# Substitutions in a minibinder against thiol reductase thioredoxin

The target was thiol reductase thioredoxin from Pseudonocardiaceae.

Target sequence: MYARVGPVGAWSGVVRCPRCRRRNRVPGAGTGVPVCGTCRHVLPWITAAGDDDFAAVADQATLPVIVGLWAPWCGLSWAARMVLERAALARPGQVKLVEVDVAVAPRQVQRFAVRMVPTLLVLRSGRPVARRHGVLSAPESRHWLDETVGPEPRR

Starting binder sequence: MRKLTEKEKEEIIEEYLEEFKEKKKKAKKEMKKLKKTNKELYERFSKFFGFDPESQKKMMKIMFDSLEED

Co-folded model of the target and the binder:
């Protein structure tokens, strides 16, 4: 995990099933929630979006969307991304994490008035309902997500 | 993993420092590219560079705290 603090593009779209541990590819867009092809358990949903696909990936999602806005030249964005990915992995079927590189998403930067990185948004049906700036610790992220999207599922 | 041994921490730090050098090189390249292709975004976000020693310490603390919590 720690060796993968970098752009999501190379690793994005593949998650491990929390029940059977098999790797599964999850789509960028779509309604509903992804399920494991083997055991049919709900899967975590992490993906990336830019200006051309943000509407399909994030605005039209049926789950609450956490948008992580970050820059590849910002070391703190990488730490924020690691914390958010772990939090999303802990909430299969409850959230969709969408990671956005501000360098290739000027329309989303303008639309959400993003002035710093990292920035976190929670969207419901394309509407921002929560926002945080900077890097949250793992407990802070857990607390914020509990308040905005709901607690982690029971094991 | 709830607690990391000192050996595990040393291995993580070593791997992180190797990746850090490459990420910093890419970061400078991406900033120069952005300055040419979208000056407004460059002016807004280039100040969030984050490869100084204090940012490095912060990143490592966050990484260790996250790994040890789980």
């Amino acid at each position: 995990m720690y060796a993968r603090v970098g752009p999501v593009g190379a690793w994005s779209g593949v998650v491990r099933c929390p029940r059977c541990r098999r790797r599964n590819r999850v789509p960028g867009a779509g309604t509903g929630v992804p399920v494991c092809g083997t055991c049919r358990h709900v899967l975590p949903w992490i993906t990336a979006a830019g200006d051309d696909d943000f509407a399909a990936v994030a605005d039209q999602a049926t789950l609450p969307v956490i948008v992580g806005l970050w820059a590849p030249w910002c070391g703190l964005s990488w730490a924020a991304r690691m914390v958010l990915e772990r939090a999303a992995l802990a909430r299969p079927g409850q959230v969709k994490l969408v990671e956005v590189d501000v360098a290739v998403a000027p329309r989303q930067v303008q639309r959400f008035a993003v002035r710093m990185v990292p920035t976190l948004l929670v969207l419901r049906s394309g509407r921002p309902v929560a926002r945080r700036h900077g890097v949250l610790s793992a407990p802070e992220s857990r607390h914020w997500l509990d308040e905005t999207v709901g607690p982690e599922p029971r094991r | 993993m709830r607690k990391l041994t000192e050996k595990e921490k040393e291995e993580i730090i070593e791997e992180y420092l190797e990746e850090f050098k490459e990420k910093k090189k890419k970061a400078k390249k991406e900033m120069k590219k952005l300055k040419k292709t979208n000056k407004e975004l460059y002016e807004r976000f280039s100040k969030f560079f984050g490869f100084d020693p204090e940012s490095q310490k912060k990143m490592m603390k966050i990484m260790f705290d996250s790994l040890e919590e789980d």

All structures and binding effects described here were predicted by a model, and none is an experimental finding.

## F49Y, G50N and M63L

F49Y, G50N and M63L gave no appreciable change in predicted binding from the starting design, which remained the template for further substitutions. In the binder's central loop, Tyr49 rested against target Trp73, whereas Phe49 had made a backbone hydrogen bond to Gly75. Binder Asn50 only grazed the target, and Leu63 in helix 3 kept the methionine's contact with target Met82.

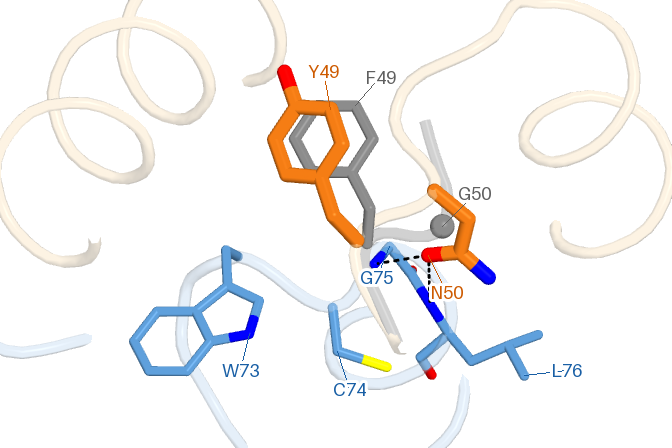
G50N and F49Y near target Trp73, Cys74, Gly75 and Leu76, with old side chains gray, new ones orange and target residues blue. These views use one predicted model apiece and draw its polar contacts as dashes; only those that persist from model to model count as bonds in the text.

## F20L, K23E and F48Y

Under F20L, K23E and F48Y, predicted affinity held steady, and the template was kept. Binder Tyr48 covered target Cys74, Met116 and Val117 as the phenylalanine had, suggesting room for a hydroxyl at this loop position. In helix 1, Glu23 still lay against target Trp78 despite the charge reversal, and position 20 made no lasting contact with either side chain.

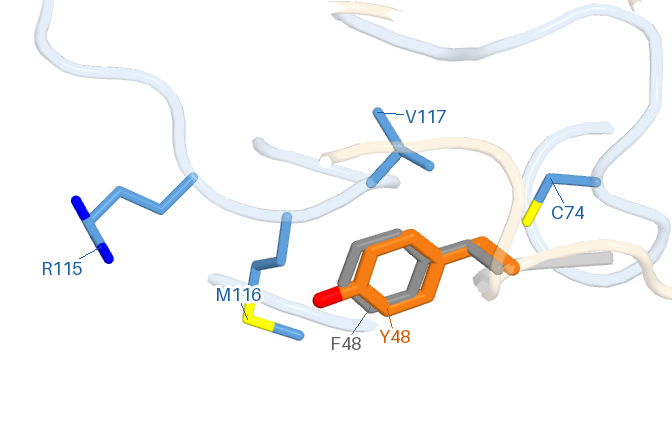
F48Y beside target Cys74, Arg115, Met116 and Val117.

## N38K and M59N

The predicted effect of N38K and M59N was a large reduction in binding. In the template, loop residue Asn38 only brushed target Pro106, while Met59 in helix 3 sat against target Gly75 and Leu76. The variant could not be placed reliably, but a short polar amide is plausibly a poor match for that nonpolar patch.

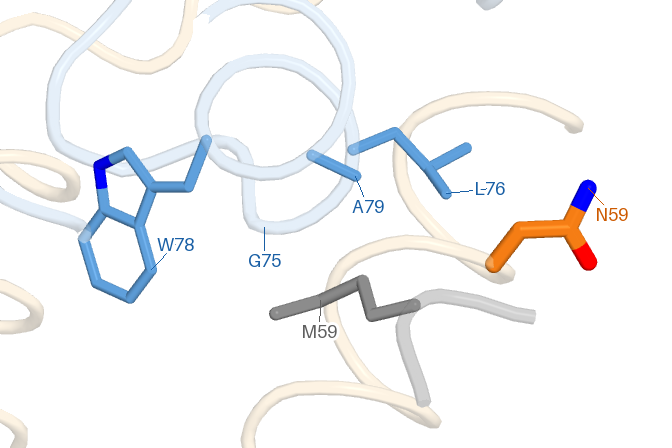
M59N overlaid on the template's pose, near target Gly75, Leu76, Trp78 and Ala79.

## F49N, F51L and M59Y

In the model, F49N, F51L and M59Y appeared to compromise binding. They removed two aromatic rings from the binder loop that met target Trp73 and Gly75, and put a rigid ring where flexible Met59 had touched target Leu76. Either change could have disturbed the fit, and no dependable pose was available to distinguish them.

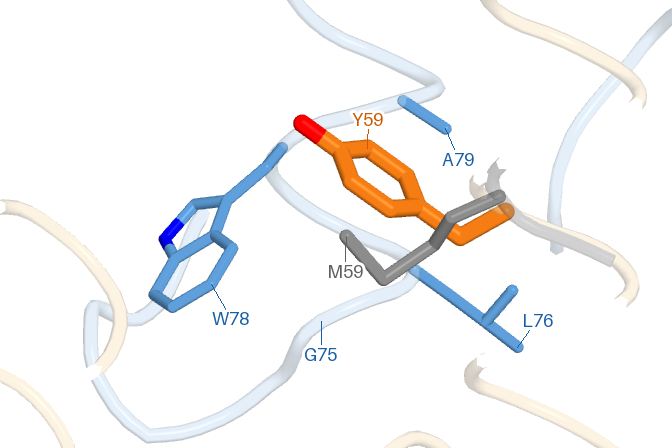
M59Y with target Gly75, Leu76, Trp78 and Ala79.

## E15L and L67E

For the binder carrying E15L and L67E, predicted association was on par with the template, which stayed unchanged. Position 15 in helix 1 lost its contact with target Ala3, and position 67 in helix 3 traded packing against target Tyr2 for a salt bridge to Arg86. Binder Ser66 lost its hydrogen bond to that arginine, so gains and losses may have cancelled.

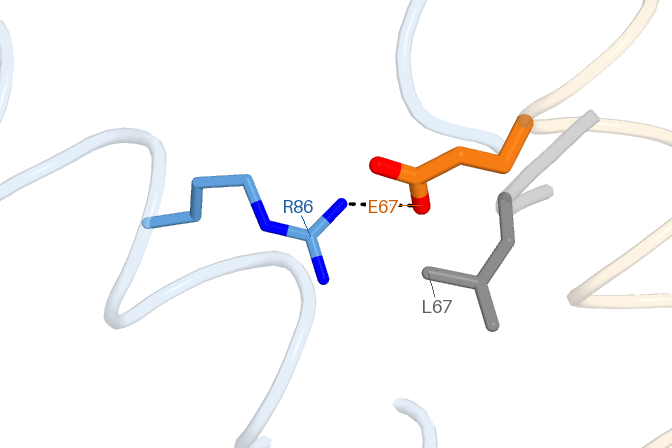
L67E and target Arg86, with the template overlaid on the variant's pose.

## F51M and K58E

F51M and K58E brought predicted binding down relative to the template. Binder Phe51 had leaned on target Trp73, and Lys58 in helix 3 on target Leu76. Methionine lacks an aromatic face and glutamate has a shorter nonpolar stem than lysine, so both contacts may have suffered, although the variant's placement was uncertain.

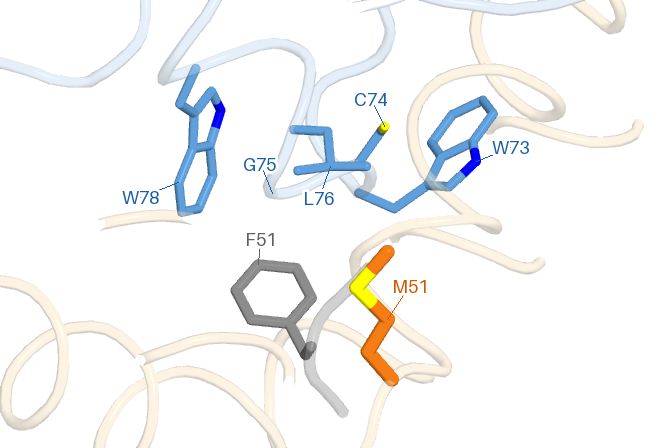
F51M overlaid on the template's pose, near target Trp73, Leu76 and Trp78.

## L34Y and L67A

L34Y and L67A made a worse binder in the prediction. Leu34 in binder helix 1 had fitted against target Trp73 and Ala103, and binder Leu67 against target Tyr2. No reliable complex emerged. Since the contact with Tyr2 had been lost without penalty in the L67E variant, crowding by the tyrosine at 34 was a possible cause.

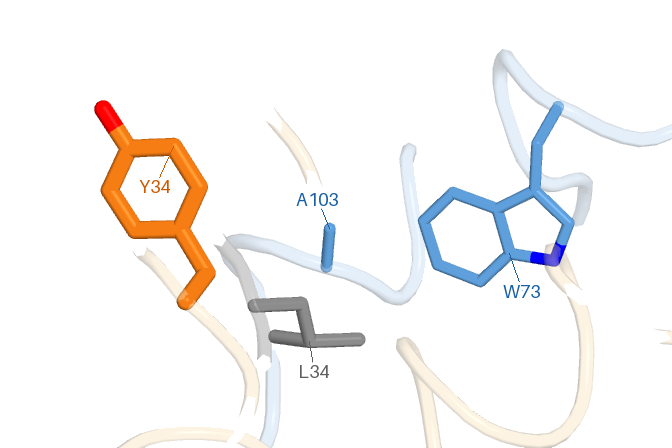
L34Y overlaid on the template's pose, beside target Trp73 and Ala103.

## E15L and E69I

Under E15L and E69I, predicted affinity went down, and the binding mode was unresolved. Near the binder's C terminus, Glu69 had touched target Pro139 and formed a salt bridge with Arg142, which isoleucine cannot do. E15L had already appeared in a neutral variant, making the missing charge pair the likelier explanation.

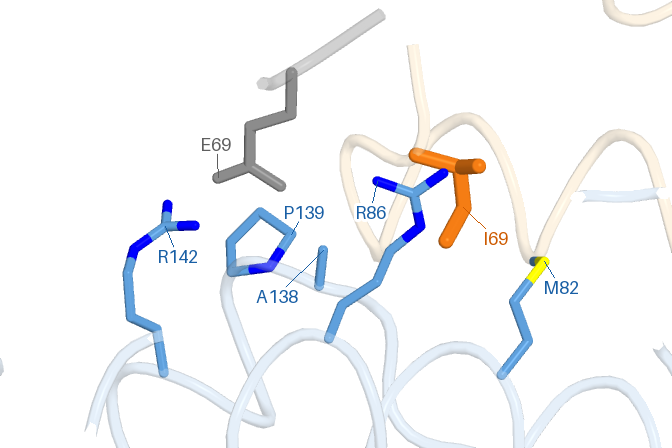
E69I overlaid on the template's pose, near target Ala138, Pro139 and Arg142.

## M31L, Q56L and M63L

The effect of M31L, Q56L and M63L on computed binding was an improvement, and this variant became the template. Binder Leu31 in helix 1 and Leu63 in helix 3 retained the methionines' contacts with target Trp73 and Met82, respectively. Position 56 had no stable partner on the target before or after. The contacts therefore did not explain the gain.

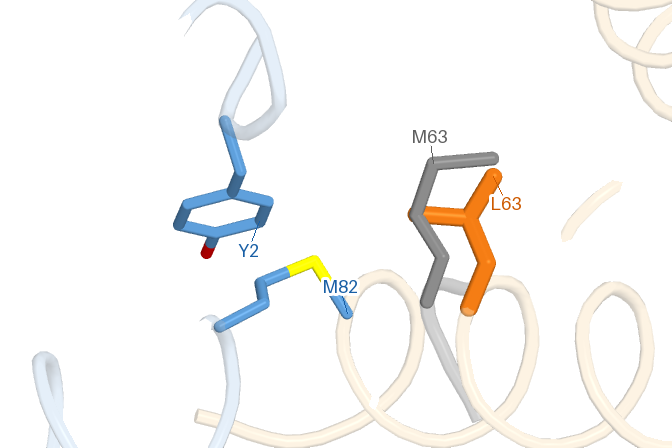
M63L with target Tyr2 and Met82.

## L41W, F45Q and F48V

In the model, L41W, F45Q and F48V appeared to compromise binding severely, leaving no trustworthy pose. Phe45 in binder helix 2 had nestled among target Trp73, Val102, Val109 and Val114 through Val117, flanked by binder Leu41 and Phe48. A polar glutamine at the center, with a larger neighbor on one side and a smaller one on the other, probably disrupted this hydrophobic cluster.

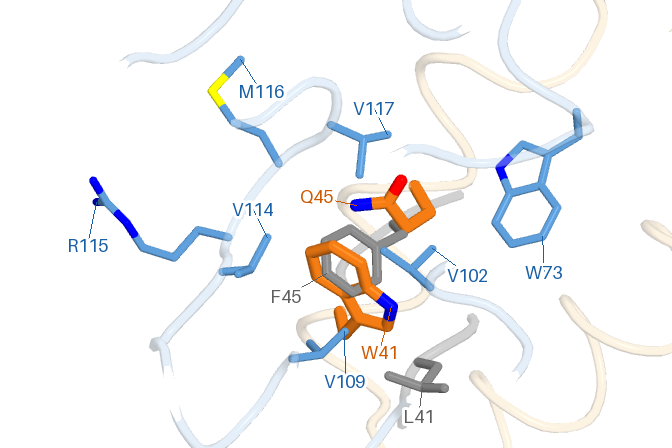
F45Q and L41W among target Trp73, Val102, Val109 and Val114 through Val117.

## N38M, F48H and M59F

For the binder carrying N38M, F48H and M59F, predicted association was strongly disfavored relative to the template. Binder Asn38 had been peripheral, but Phe48 had covered target Met116 and Val117, and Met59 had lain along target Gly75, Leu76 and Ala79. Histidine may have been too polar for the first site and phenylalanine too rigid for the second, though the new contacts could not be established.

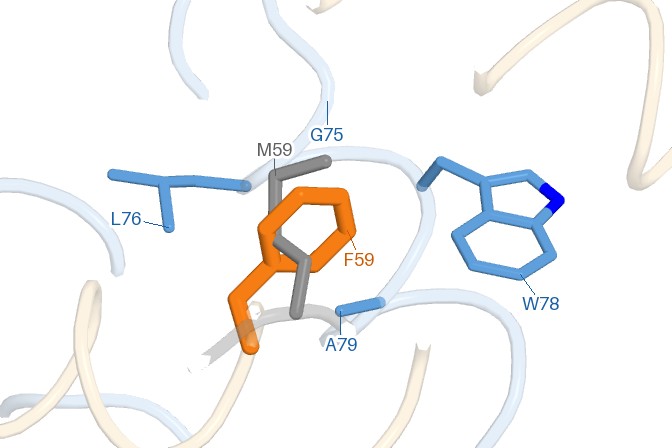
M59F near target Gly75, Leu76, Trp78 and Ala79.

## M1L and R44L

M1L and R44L moved predicted binding up, and both were carried forward. Binder Leu1 reached target Leu89, where the methionine had made no stable contact. In helix 2, Leu44 gave up a hydrogen bond to the backbone of target Val114 but stayed against Arg115, plausibly relieving repulsion between two arginines.

The binder also shifted: its Tyr16 gained a hydrogen bond to target Glu85, while its Leu34 and Phe45 no longer packed against target Trp73. Neither substitution could be credited alone.

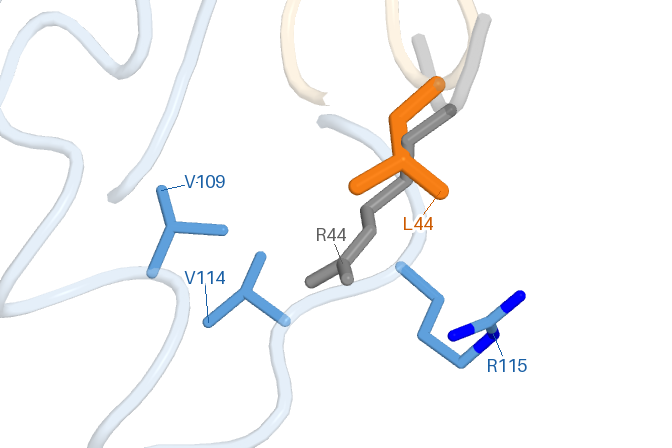
R44L beside target Val109, Val114 and Arg115.

## G50N and L67E

G50N and L67E gave a better predicted binder, which became the template. Binder Asn50 formed backbone hydrogen bonds with target Trp73 and Gly75, which the glycine had only skimmed. Binder Glu67 lost the leucine's contact with target Val83 but added a salt bridge to Arg86, and neighboring Ser66 bonded to the backbone of target Ala138.

Both substitutions had appeared in separate neutral variants, and Glu67 had made the same salt bridge then. Their value may have depended on the shifted pose or on the accompanying substitutions.

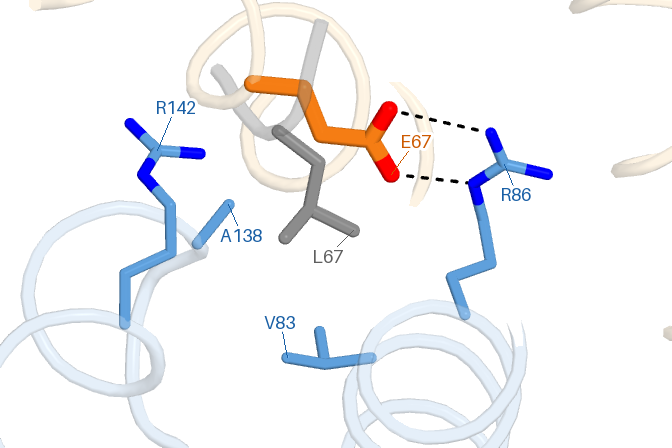
L67E with target Val83, Arg86, Ala138 and Arg142.

## E15L, F45H and L63A

Under E15L, F45H and L63A, predicted affinity fell sharply. Binder His45 hydrogen-bonded to the backbone of target Val117 but lost the phenylalanine's packing with Val102, Val109 and Val114. Binder Ala63 gained a backbone bond to target Ala138 but no longer reached Val83, Val135 or Ser137. Position 15 stayed out of contact. The new polar bonds apparently could not replace the lost hydrophobic packing.

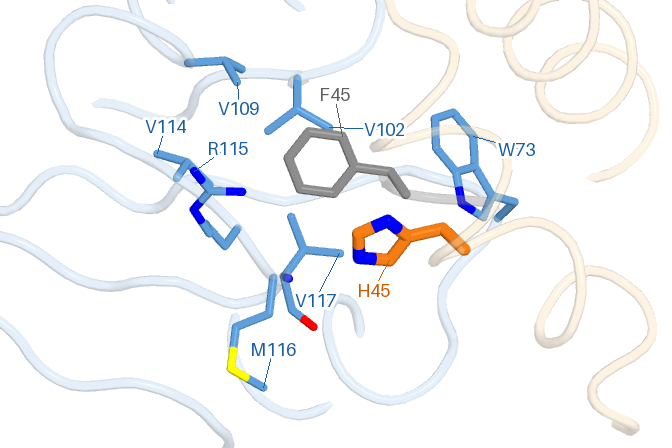
F45H among target Trp73, Val102, Val109 and Val114 through Val117.

## K24I, E30Q and F64L

The predicted effect of K24I, E30Q and F64L was a large improvement in binding, and all three entered the template. In binder helix 1, Ile24 settled against target Trp73, whereas the lysine had made no lasting contact, and Gln30 remained marginal. Leu64 in helix 3 kept the phenylalanine's contacts with target Met82 and Arg86, while binder Ile12 and Leu63 also gained contact with Met82. Fuller nonpolar coverage of the target's Trp73 and Met82 may explain the gain, although no substitution was isolated.

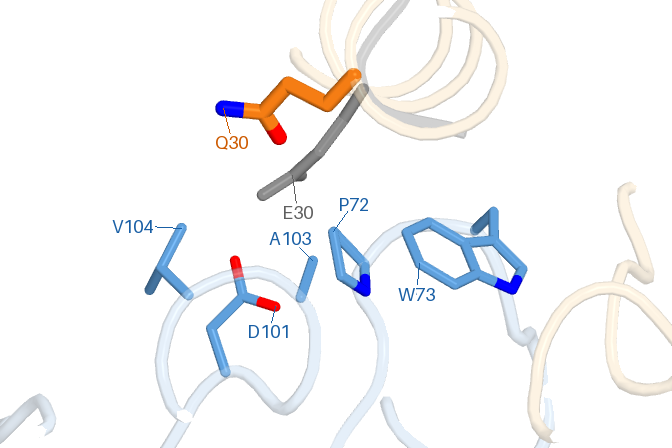
E30Q near target Pro72, Trp73 and Asp101.

## F45G, F49L and L56Q

In the model, F45G, F49L and L56Q appeared to weaken binding greatly. Binder Gly45 kept the backbone hydrogen bond to target Trp73 but left the valine-lined pocket without its ring, probably the main cost. Binder Leu49 still touched Trp73, while Gln56 exchanged contact with target Ala79 for packing and a hydrogen bond at Gly75.

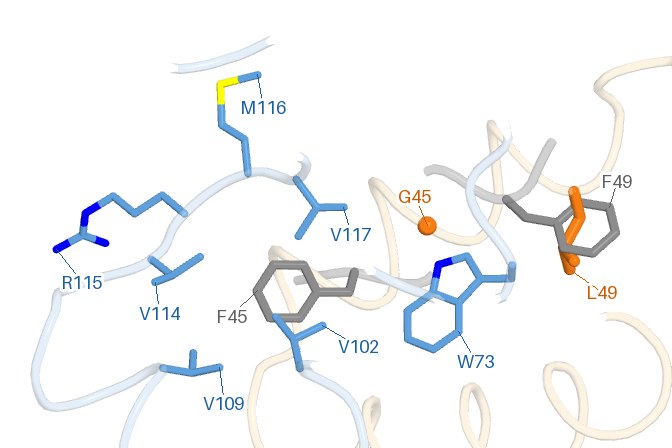
F45G and F49L with target Trp73, Val102, Val109 and Val114 through Val117.

## L56W, L63H and D70W

For the binder carrying L56W, L63H and D70W, modelled association was heavily disfavored, and no pose was well supported. In the template, Leu56 had met target Ala79, Leu63 had sat among target Met82, Val83, Val135 and Ser137, and terminal Asp70 had hardly engaged. Excess bulk at 56 or polarity at 63 could have unseated helix 3.

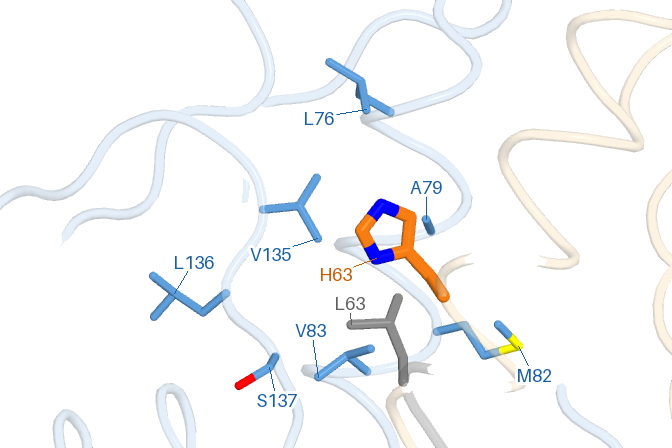
L63H among target Met82, Val83, Val135 and Ser137.

## L1T, N50W and S66I

L1T, N50W and S66I took predicted binding below that of the template. Binder Thr1 lost the leucine's contacts with target Arg86, Leu89 and Ala90. Binder Ile66 touched target Ser137 and Pro139 but lacked the serine's hydrogen bond to Ala138. These losses seemingly outweighed any benefit from binder Trp50, which preserved the backbone bonds and added packing against target Gly75 and Leu76.

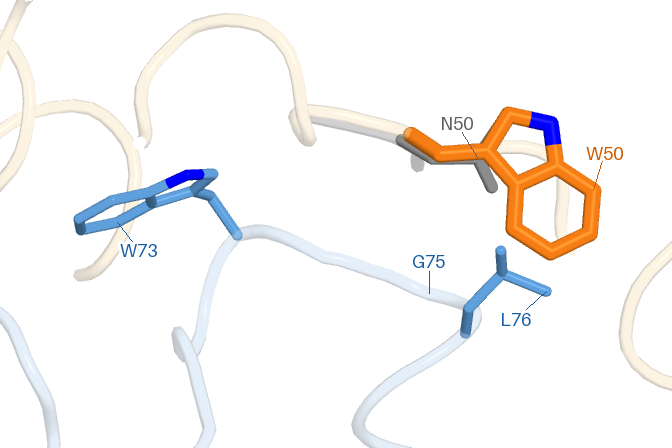
N50W beside target Trp73, Gly75 and Leu76.

## F48I, M60V and L64Y

F48I, M60V and L64Y yielded a far worse predicted binder. In the template, Phe48 had covered target Cys74, Met116 and Val117, while Met60 and Leu64 both bordered target Met82. The variant's orientation was undetermined, but the result matched the earlier declines when position 48 lost its six-membered ring. The helix 3 substitutions may also have contributed.

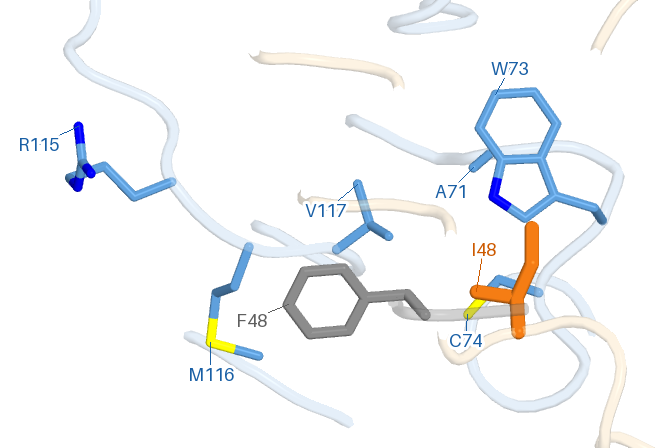
F48I overlaid on the template's pose, near target Cys74, Met116 and Val117.

## Final design

The best design carried M1L, K24I, E30Q, M31L, R44L, G50N, Q56L, M63L, F64L and L67E, and was predicted to bind far better than the starting binder.

Final binder sequence: LRKLTEKEKEEIIEEYLEEFKEKIKKAKKQLKKLKKTNKELYELFSKFFNFDPESLKKMMKILLDSEEED

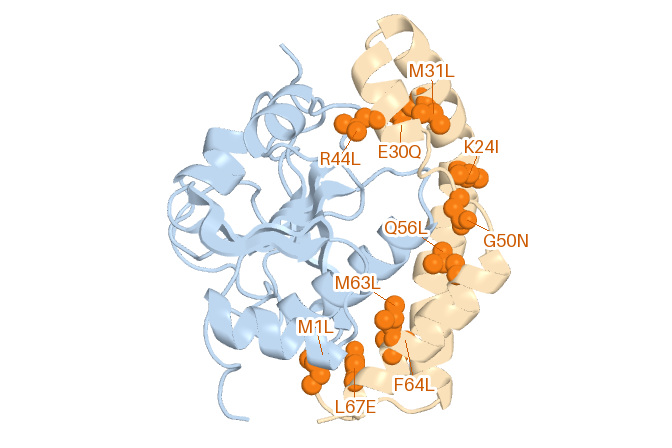
The final complex, with the target pale blue, the binder pale orange and side chains that differ from the start as orange spheres.

## What the predictions favored

The predictions favored a largely hydrophobic interface built around binder Phe45, set among target Val102, Val109 and Val114, with phenylalanine or tyrosine at binder position 48 over target Met116 and Val117. In the best design, binder Ile24, Leu31 and Phe49 surrounded target Trp73. Helix 3 presented leucines at 56, 63 and 64 and methionines at 59 and 60 to the target helix spanning Leu76 to Arg86, and binder Leu1 extended this coverage to target Leu89.

The preferred polar contacts joined binder Glu67 to target Arg86, binder Tyr16 to target Glu85, and binder Asn50 and Ser66 to the target backbone. Beside target Arg115, the favored design had an uncharged leucine at 44.

The predictions argued against small or polar residues at binder positions 45 and 63, against histidine or branched aliphatic residues at 48, and against replacing Met59 with an amide or a ring. Variants lacking binder Phe51 or Glu69 also fared worse. Because substitutions were always made in groups, each of these preferences remains an inference.